# Designing a nanobody against a sigma24 family protein

The target is a DNA-directed RNA polymerase specialized sigma24 family protein from Planococcus, or possibly one domain of it.

Target sequence: MSIDEQLIRRLADRDKQALSEIYDRYHLLVWNFARRNQADQASCEELVHFVFHELWARPVEFENGRKLAIALIECCKSKMAVQQKMKKCC

Starting nanobody, numbered sequentially along the chain: QVQLQESGGGLVEAGGSLRLSCLGSGLTSLIYAMGWFRQAPGKEREFVASISRLSGSTNYADSVKGRFTISRDNAKNTVYLQMSSLKPEDTAVYYCAGDFLPGGTVWGQGTQVTVSS

Here is the predicted structure of the unmutated complex.
Amino acid sequence: MSIDEQLIRRLADRDKQALSEIYDRYHLLVWNFARRNQADQASCEELVHFVFHELWARPVEFENGRKLAIALIECCKSKMAVQQKMKKCC
Amino acid sequence: QVQLQESGGGLVEAGGSLRLSCLGSGLTSLIYAMGWFRQAPGKEREFVASISRLSGSTNYADSVKGRFTISRDNAKNTVYLQMSSLKPEDTAVYYCAGDFLPGGTVWGQGTQVTVSS
């Protein structure tokens, strides 16, 4: 069982230390992805915070047959896609 | 478990300077923004300054713009408030605060700043 799978199991048990460990491992990955796809730093911070709030709220959804790093980036992409659709509809 | 401890308060003459420090301990990686609030006797606690973890973006209350500077040393888990051109109306207890995942705000115990005329 990978370290990421162990961390998700601890997170499903509401272990905040596991959230801190996942954040330490992956927040720069999400930040760097957001920075490459967003113009302003405030939006990038909100994307990172959104991803880790979603991870805390629904941790099992991030382990659904894929690596955690991929799941985190897909969560970020999904949020950006919703934001872009809202801009076009206005 | 996150704890914040302020230091650096004291008595200073008007026009003087002080530097406040806020040391974080525990699960500090979950703190995504830190800042300073102050409370004078008989008044509500008011925002002074904040700094974000990732971007380093800062915000200041209008009453302190140009006089106070917030900064962070991520390696030391410490946030600083450099106060200059102090006025008697800056007299207050200064509180460090941090916003953290998954939600909530942690507060320090406060440090007294007294500015004499």

All structures and effects described here come from computation, and none has been measured in an experiment.

Trial 1. What happens when the nanobody's Leu30 goes to Ile in CDR1 and Ser55 to Trp in CDR2? Prediction: the pair underperforms the starting design in silico. Leu30 originally packs against the target's Leu19 and Ser20, and Ser55 hydrogen-bonds to the target's Glu45. The variant cannot be placed reliably on the target, and either mutation could be responsible.

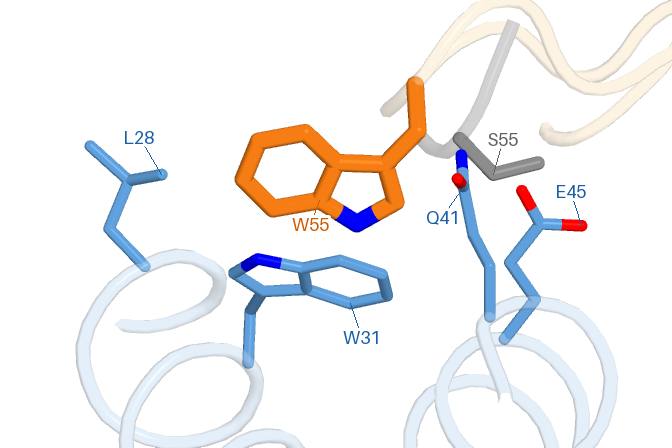
Ser55 to Trp near the target's Trp31, Gln41 and Glu45, with the old side chain gray, the new one orange and target residues blue. Only one of the repeated predictions is pictured each time, with dashes for its possible hydrogen bonds; the text goes by what most predictions agree on, which may be fewer bonds.

Trial 2. How does Ser52 to Tyr, in CDR2, fare? Prediction: it performs about the same in silico, so the starting design stays. A hydrogen bond to the target's Glu45 gives way to packing against that residue, apparently an even trade.

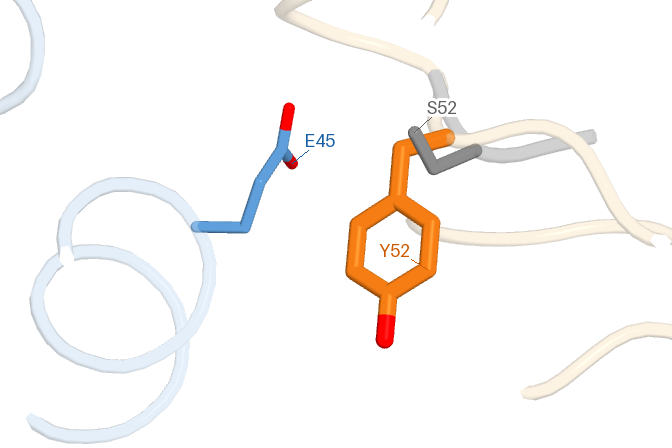
Ser52 to Tyr beside the target's Glu45.

Trial 3. What does Ser55 to Lys do? Prediction: this mutation underperforms in silico and is dropped. Serine lies against the target's Gln41 and Glu45, bonding to the latter through both backbone and side chain. Lysine could in principle pair with the glutamate, yet no dependable pose emerges, suggesting that fit matters more here than charge.

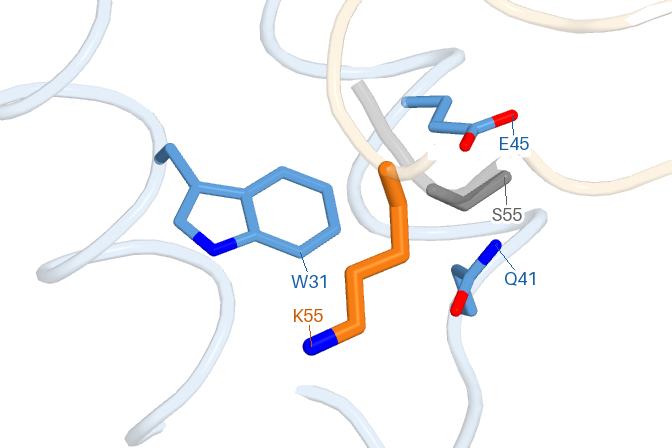
Ser55 to Lys with the target's Trp31, Gln41 and Glu45.

Trial 4. What about Ser29 to Tyr, in CDR1? Prediction: the variant underperforms in silico, leaving the starting design in place. Serine hydrogen-bonds to the target's Ser20 and Asp24, whereas the tyrosine variant has no trustworthy pose. Its hydroxyl sits at the end of a large ring, probably too far out to serve the same partners.

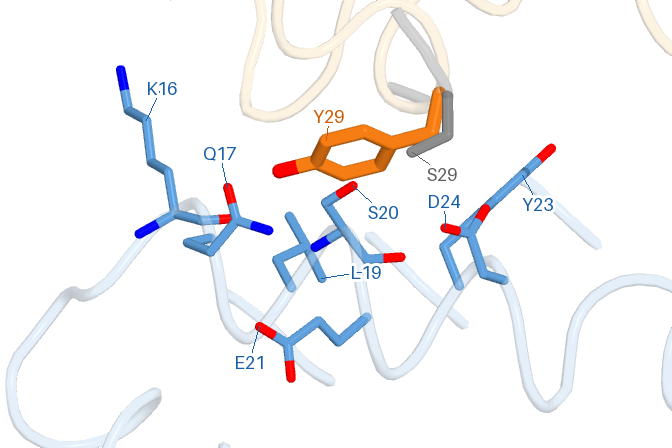
Ser29 to Tyr, laid onto the earlier pose, near the target's Ser20, Tyr23 and Asp24.

Trial 5. What follows from Ser29 to Asn together with Pro102 to Thr in CDR3? Prediction: the pair greatly outperforms the start in silico and becomes the best design so far. Asn29 keeps the hydrogen bonds to the target's Ser20 and Asp24, adds one to the Ser20 backbone, and packs against Ser20 and Tyr23. An amide, both donor and acceptor, suits such a polar patch. Thr102 still rests on the target's Lys16 and Trp56 but lacks proline's backbone bond to His53. At the target's Glu45, the nanobody gains a backbone bond from Arg53 and loses packing from Ser55. This trial alone cannot divide the credit.

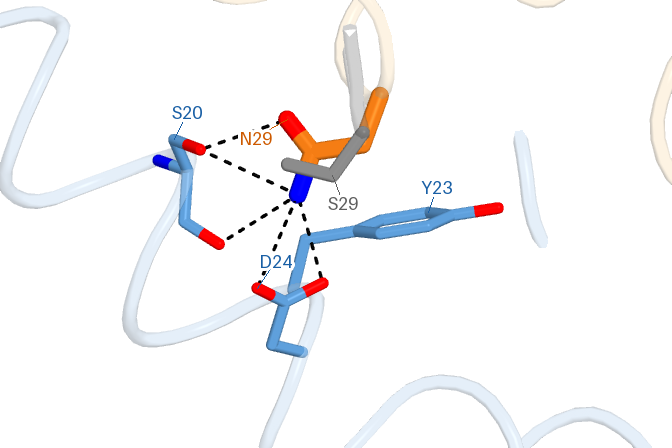
Ser29 to Asn with the target's Ser20, Tyr23 and Asp24.

Trial 6. Where does Leu27 to Phe, in CDR1, lead? Prediction: it underperforms the best design so far in silico and is set aside. Both side chains lie against the target's Lys16 and Gln17, so the ring finds no new partner. At the target's Glu45, Ser55 regains its packing and Arg53 loses its bond. These shifts do not clearly explain the decline.

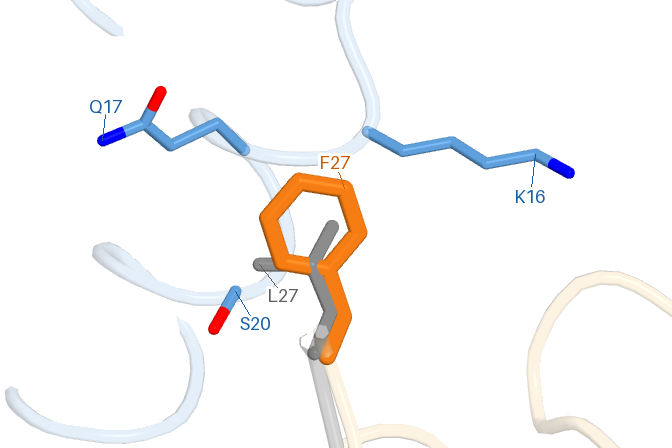
Leu27 to Phe beside the target's Lys16, Gln17 and Ser20.

Trial 7. How do Leu30 to Ala and, in CDR3, Phe100 to Pro work together? Prediction: they underperform by a wide margin in silico, and neither is kept. Leu30 packs on the target's Leu19 and Ser20, while Phe100 only grazes its His49. With the pose now uncertain, the cause could be alanine's smaller surface, proline's constraint on the loop, or both.

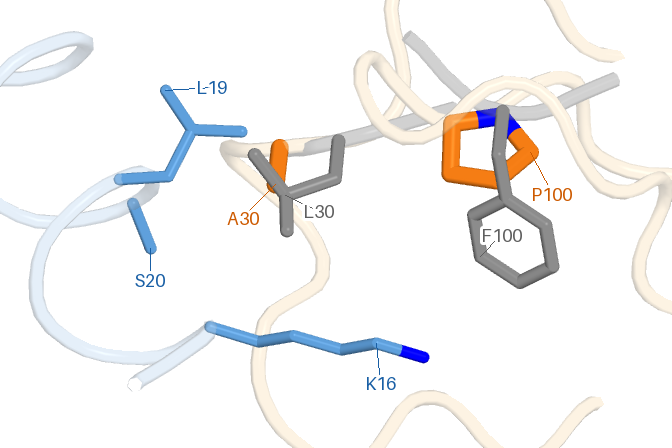
Leu30 to Ala and Phe100 to Pro, with the target's Lys16, Leu19 and Ser20.

Trial 8. And Leu30 to Phe on its own? Prediction: the variant greatly underperforms in silico and is discarded. Leucine's fit against the target's Leu19 and Ser20 gives way to no reliable pose. Phenylalanine is hydrophobic too, so the site probably selects for shape, in keeping with the results for the pairs containing Ile30 and Ala30.

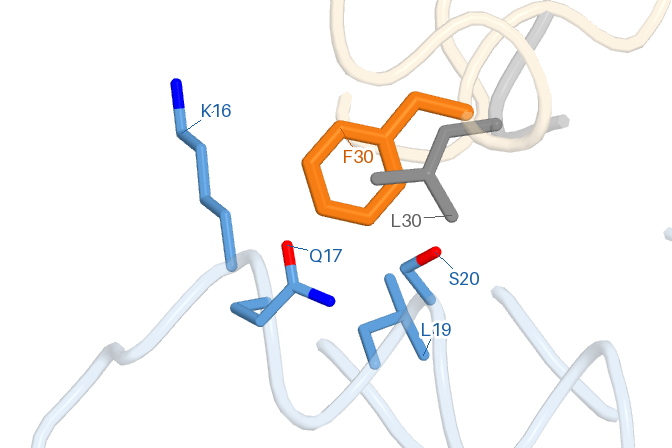
Leu30 to Phe near the target's Lys16, Leu19 and Ser20.

Trial 9. What is the effect of Asn29 to Ser, with Thr102 still present? Prediction: in silico, the reversal underperforms heavily, so Asn29 stays. Serine retains a hydrogen bond to the target's Ser20, but the bonds to the Ser20 backbone and Asp24 disappear, as does the packing on Ser20 and Tyr23. This isolates asparagine as a major contributor alongside Thr102.

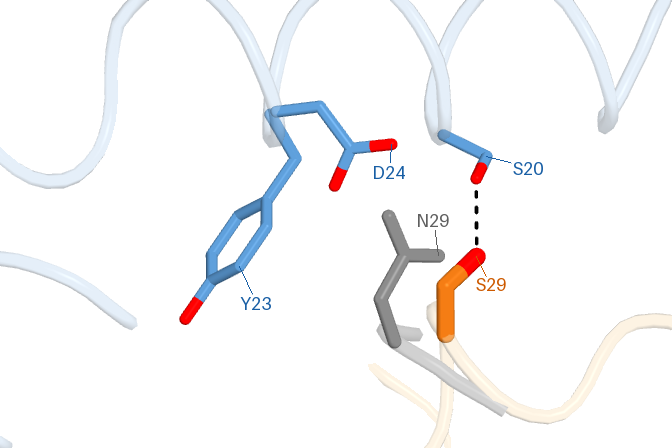
Asn29 to Ser with the target's Ser20, Tyr23 and Asp24.

Trial 10. What comes of Arg53 to Gly, in CDR2? Prediction: glycine underperforms in silico and is not adopted. Arg53 bonds to the target's Glu45 through its backbone, while Gly53 makes no lasting contact. The neighboring Leu54 also loses its backbone bond to Glu45, although Ser55 gains packing there. Glycine's flexibility may loosen the loop.

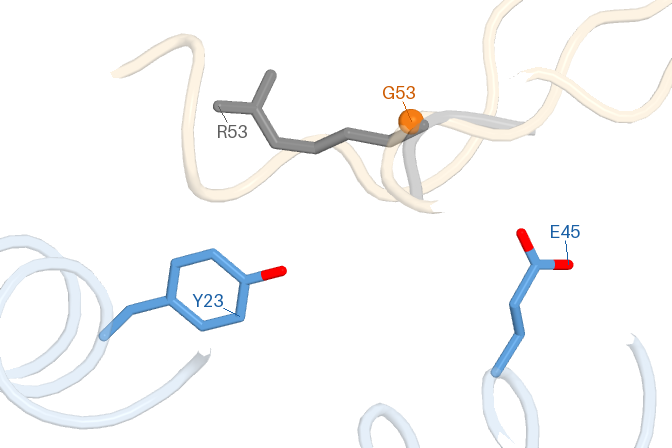
Arg53 to Gly with the target's Tyr23 and Glu45.

Trial 11. What if Asn29 goes to Leu and Arg53 to Tyr? Prediction: the combination underperforms severely in silico, and the best design so far stands. Asn29 bonds to the target's Ser20 and Asp24, and Arg53 to its Glu45, but the variant has no credible pose. Leucine's side chain cannot hydrogen-bond, a plausible cause, though Tyr53 may also contribute.

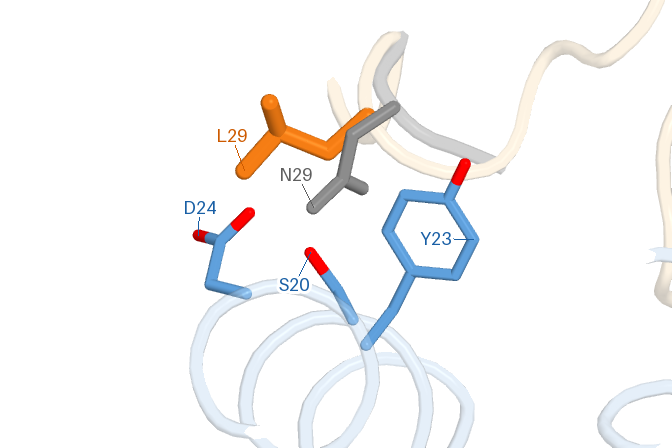
Asn29 to Leu, overlaid on the earlier pose, with the target's Ser20, Tyr23 and Asp24.

Trial 12. How does Asn29 to Phe compare? Prediction: it too greatly underperforms in silico and is dropped. A nonpolar ring replaces the amide that bonds to the target's Ser20 and Asp24, and the pose becomes unreliable. Taken together, the variants suggest that this site needs a compact polar group with slightly more reach than serine.

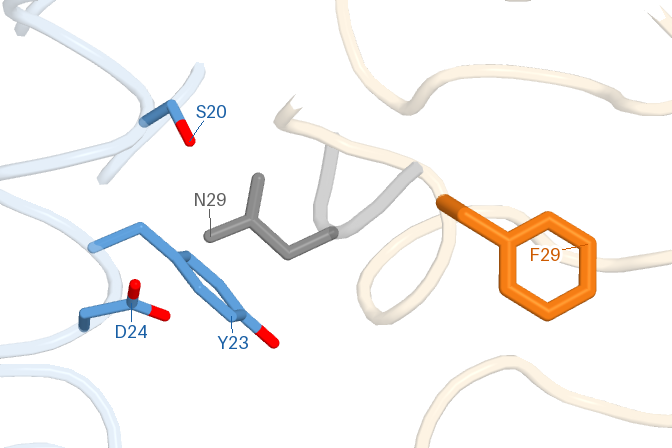
Asn29 to Phe, overlaid on the earlier pose, with the target's Ser20, Tyr23 and Asp24.

Trial 13. What does Ser55 to Tyr bring? Prediction: tyrosine underperforms in silico, so serine remains. The new residue keeps the packing on the target's Gln41 and the backbone bond to Glu45, and adds packing on Glu45, but the side-chain hydrogen bond is gone. Since the Lys and Trp variants also fall behind, a small hydroxyl seems the best match.

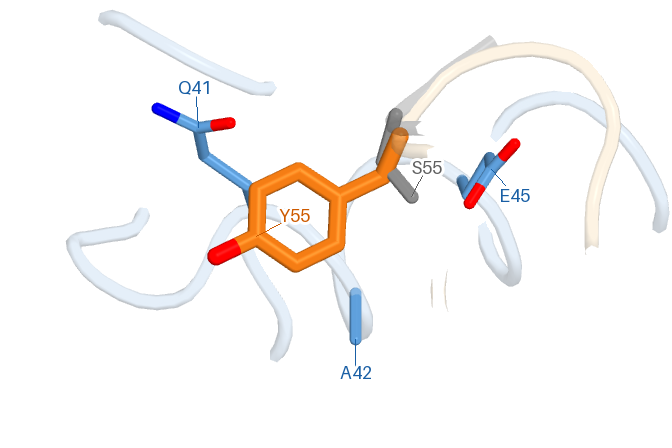
Ser55 to Tyr near the target's Gln41, Ala42 and Glu45.

Trial 14. How does Ser52 to Tyr behave now that Asn29 and Thr102 are in place? Prediction: it outperforms the best design so far in silico and is carried forward. As in trial 2, packing on the target's Glu45 replaces a hydrogen bond, and here Arg53 also loses its backbone bond to that residue. The contacts do not explain the gain, but a mutation's value can evidently depend on the rest of the design.

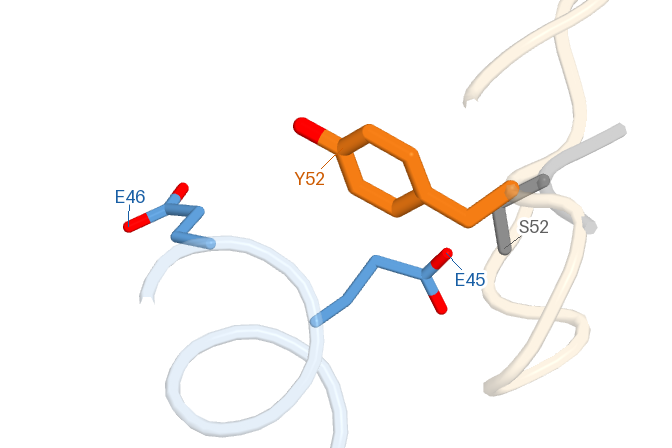
Ser52 to Tyr beside the target's Glu45 and Glu46.

Trial 15. With Tyr52 next door, what does Arg53 to Gly do? Prediction: it again underperforms in silico, and Arg53 is retained. Both residues merely brush the target's Glu45, so direct contacts offer no explanation. Arginine may help by supporting the loop's shape or by carrying positive charge near an acidic surface.

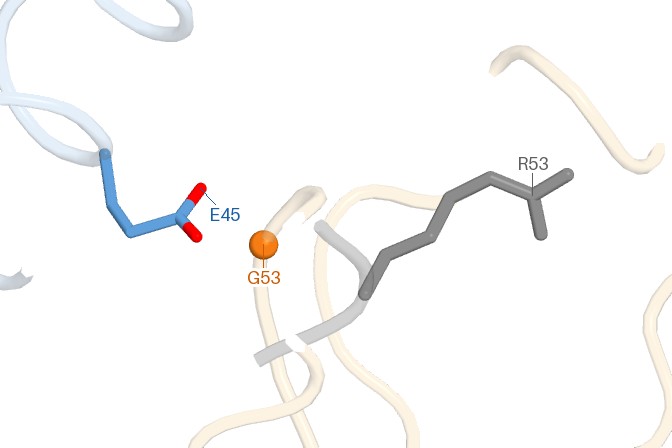
Arg53 to Gly near the target's Glu45.

Trial 16. What results from Phe100 to Ser? Prediction: the variant outperforms in silico, making it the best design so far. Phenylalanine hardly reaches the target's His49, and serine has no persistent contact at all. However, Leu101 gains a backbone hydrogen bond to the target's His53, and Thr102 picks up packing against its Lys16. Removing the ring probably lets CDR3 settle more favorably.

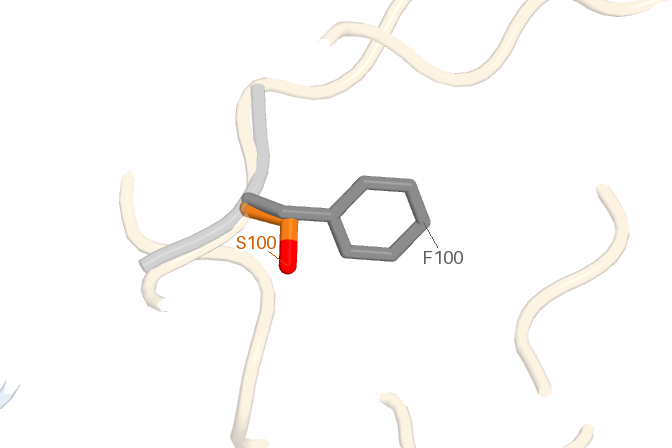
Phe100 to Ser, with no target residue close enough to be drawn.

Trial 17. What about Tyr52 to Asn with Leu101 to Tyr in CDR3? Prediction: performance in silico is about level, and neither mutation is kept. Asn52 packs on the target's Glu45 as tyrosine does. Tyr101 preserves leucine's packing on the target's Tyr23, His49 and Phe52 and its backbone bond to His53, while also reaching Val48. At the target's Glu45, Leu54 and Ser55 lose their backbone bonds, and packing passes from Leu54 to Ser55. Gains and losses may cancel.

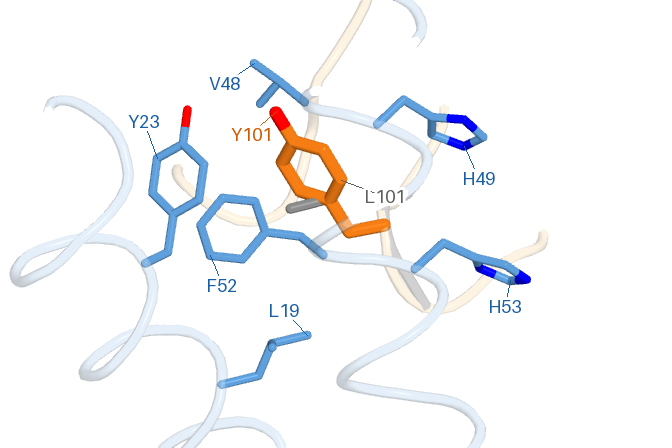
Leu101 to Tyr among the target's Tyr23, Val48, His49, Phe52 and His53.

The best design overall comes from trial 16 and carries Ser29 to Asn, Ser52 to Tyr, Phe100 to Ser and Pro102 to Thr. It far outperforms the start in silico, and its interface is predicted with confidence.

Final sequence: QVQLQESGGGLVEAGGSLRLSCLGSGLTNLIYAMGWFRQAPGKEREFVASIYRLSGSTNYADSVKGRFTISRDNAKNTVYLQMSSLKPEDTAVYYCAGDSLTGGTVWGQGTQVTVSS

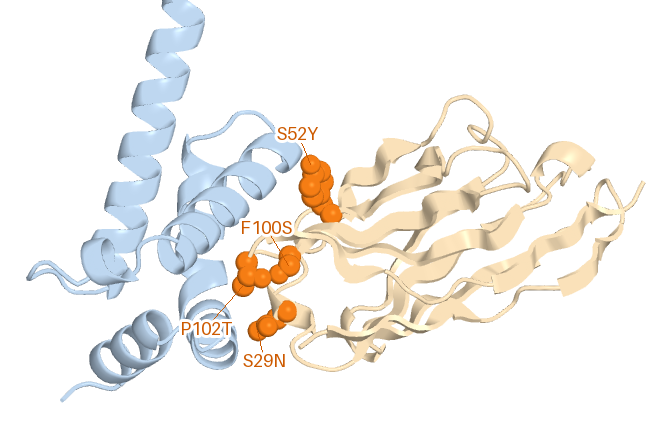
The whole final complex, with the target pale blue, the nanobody pale orange and the side chains that differ from the start as orange spheres.

What does this helical target want from a binder? In CDR1, the predictions favor a compact amide, Asn29, for the target's Ser20, Tyr23 and Asp24. They favor leucine at 27, against the target's Lys16 and Gln17, and at 30, against its Leu19 and Ser20. Tyr32, never varied, rests on the target's His49.

In CDR2, the modelled contacts center on the target's Glu45. Tyr52 packs against it, the small Ser55 hydrogen-bonds to it, and the unvaried Leu54 adds a backbone bond while also covering the target's Trp31 and Val48. In CDR3, the predictions favor serine over phenylalanine at 100 and a sizeable hydrophobic residue at 101 for the target's Tyr23, His49 and Phe52. Thr102 meets the target's Lys16 and Trp56, though its own benefit is never isolated.

The predictions argue against aromatic rings at nanobody positions 27, 29 and 30, a return to serine at 29, glycine at 53, and long or bulky side chains at 55.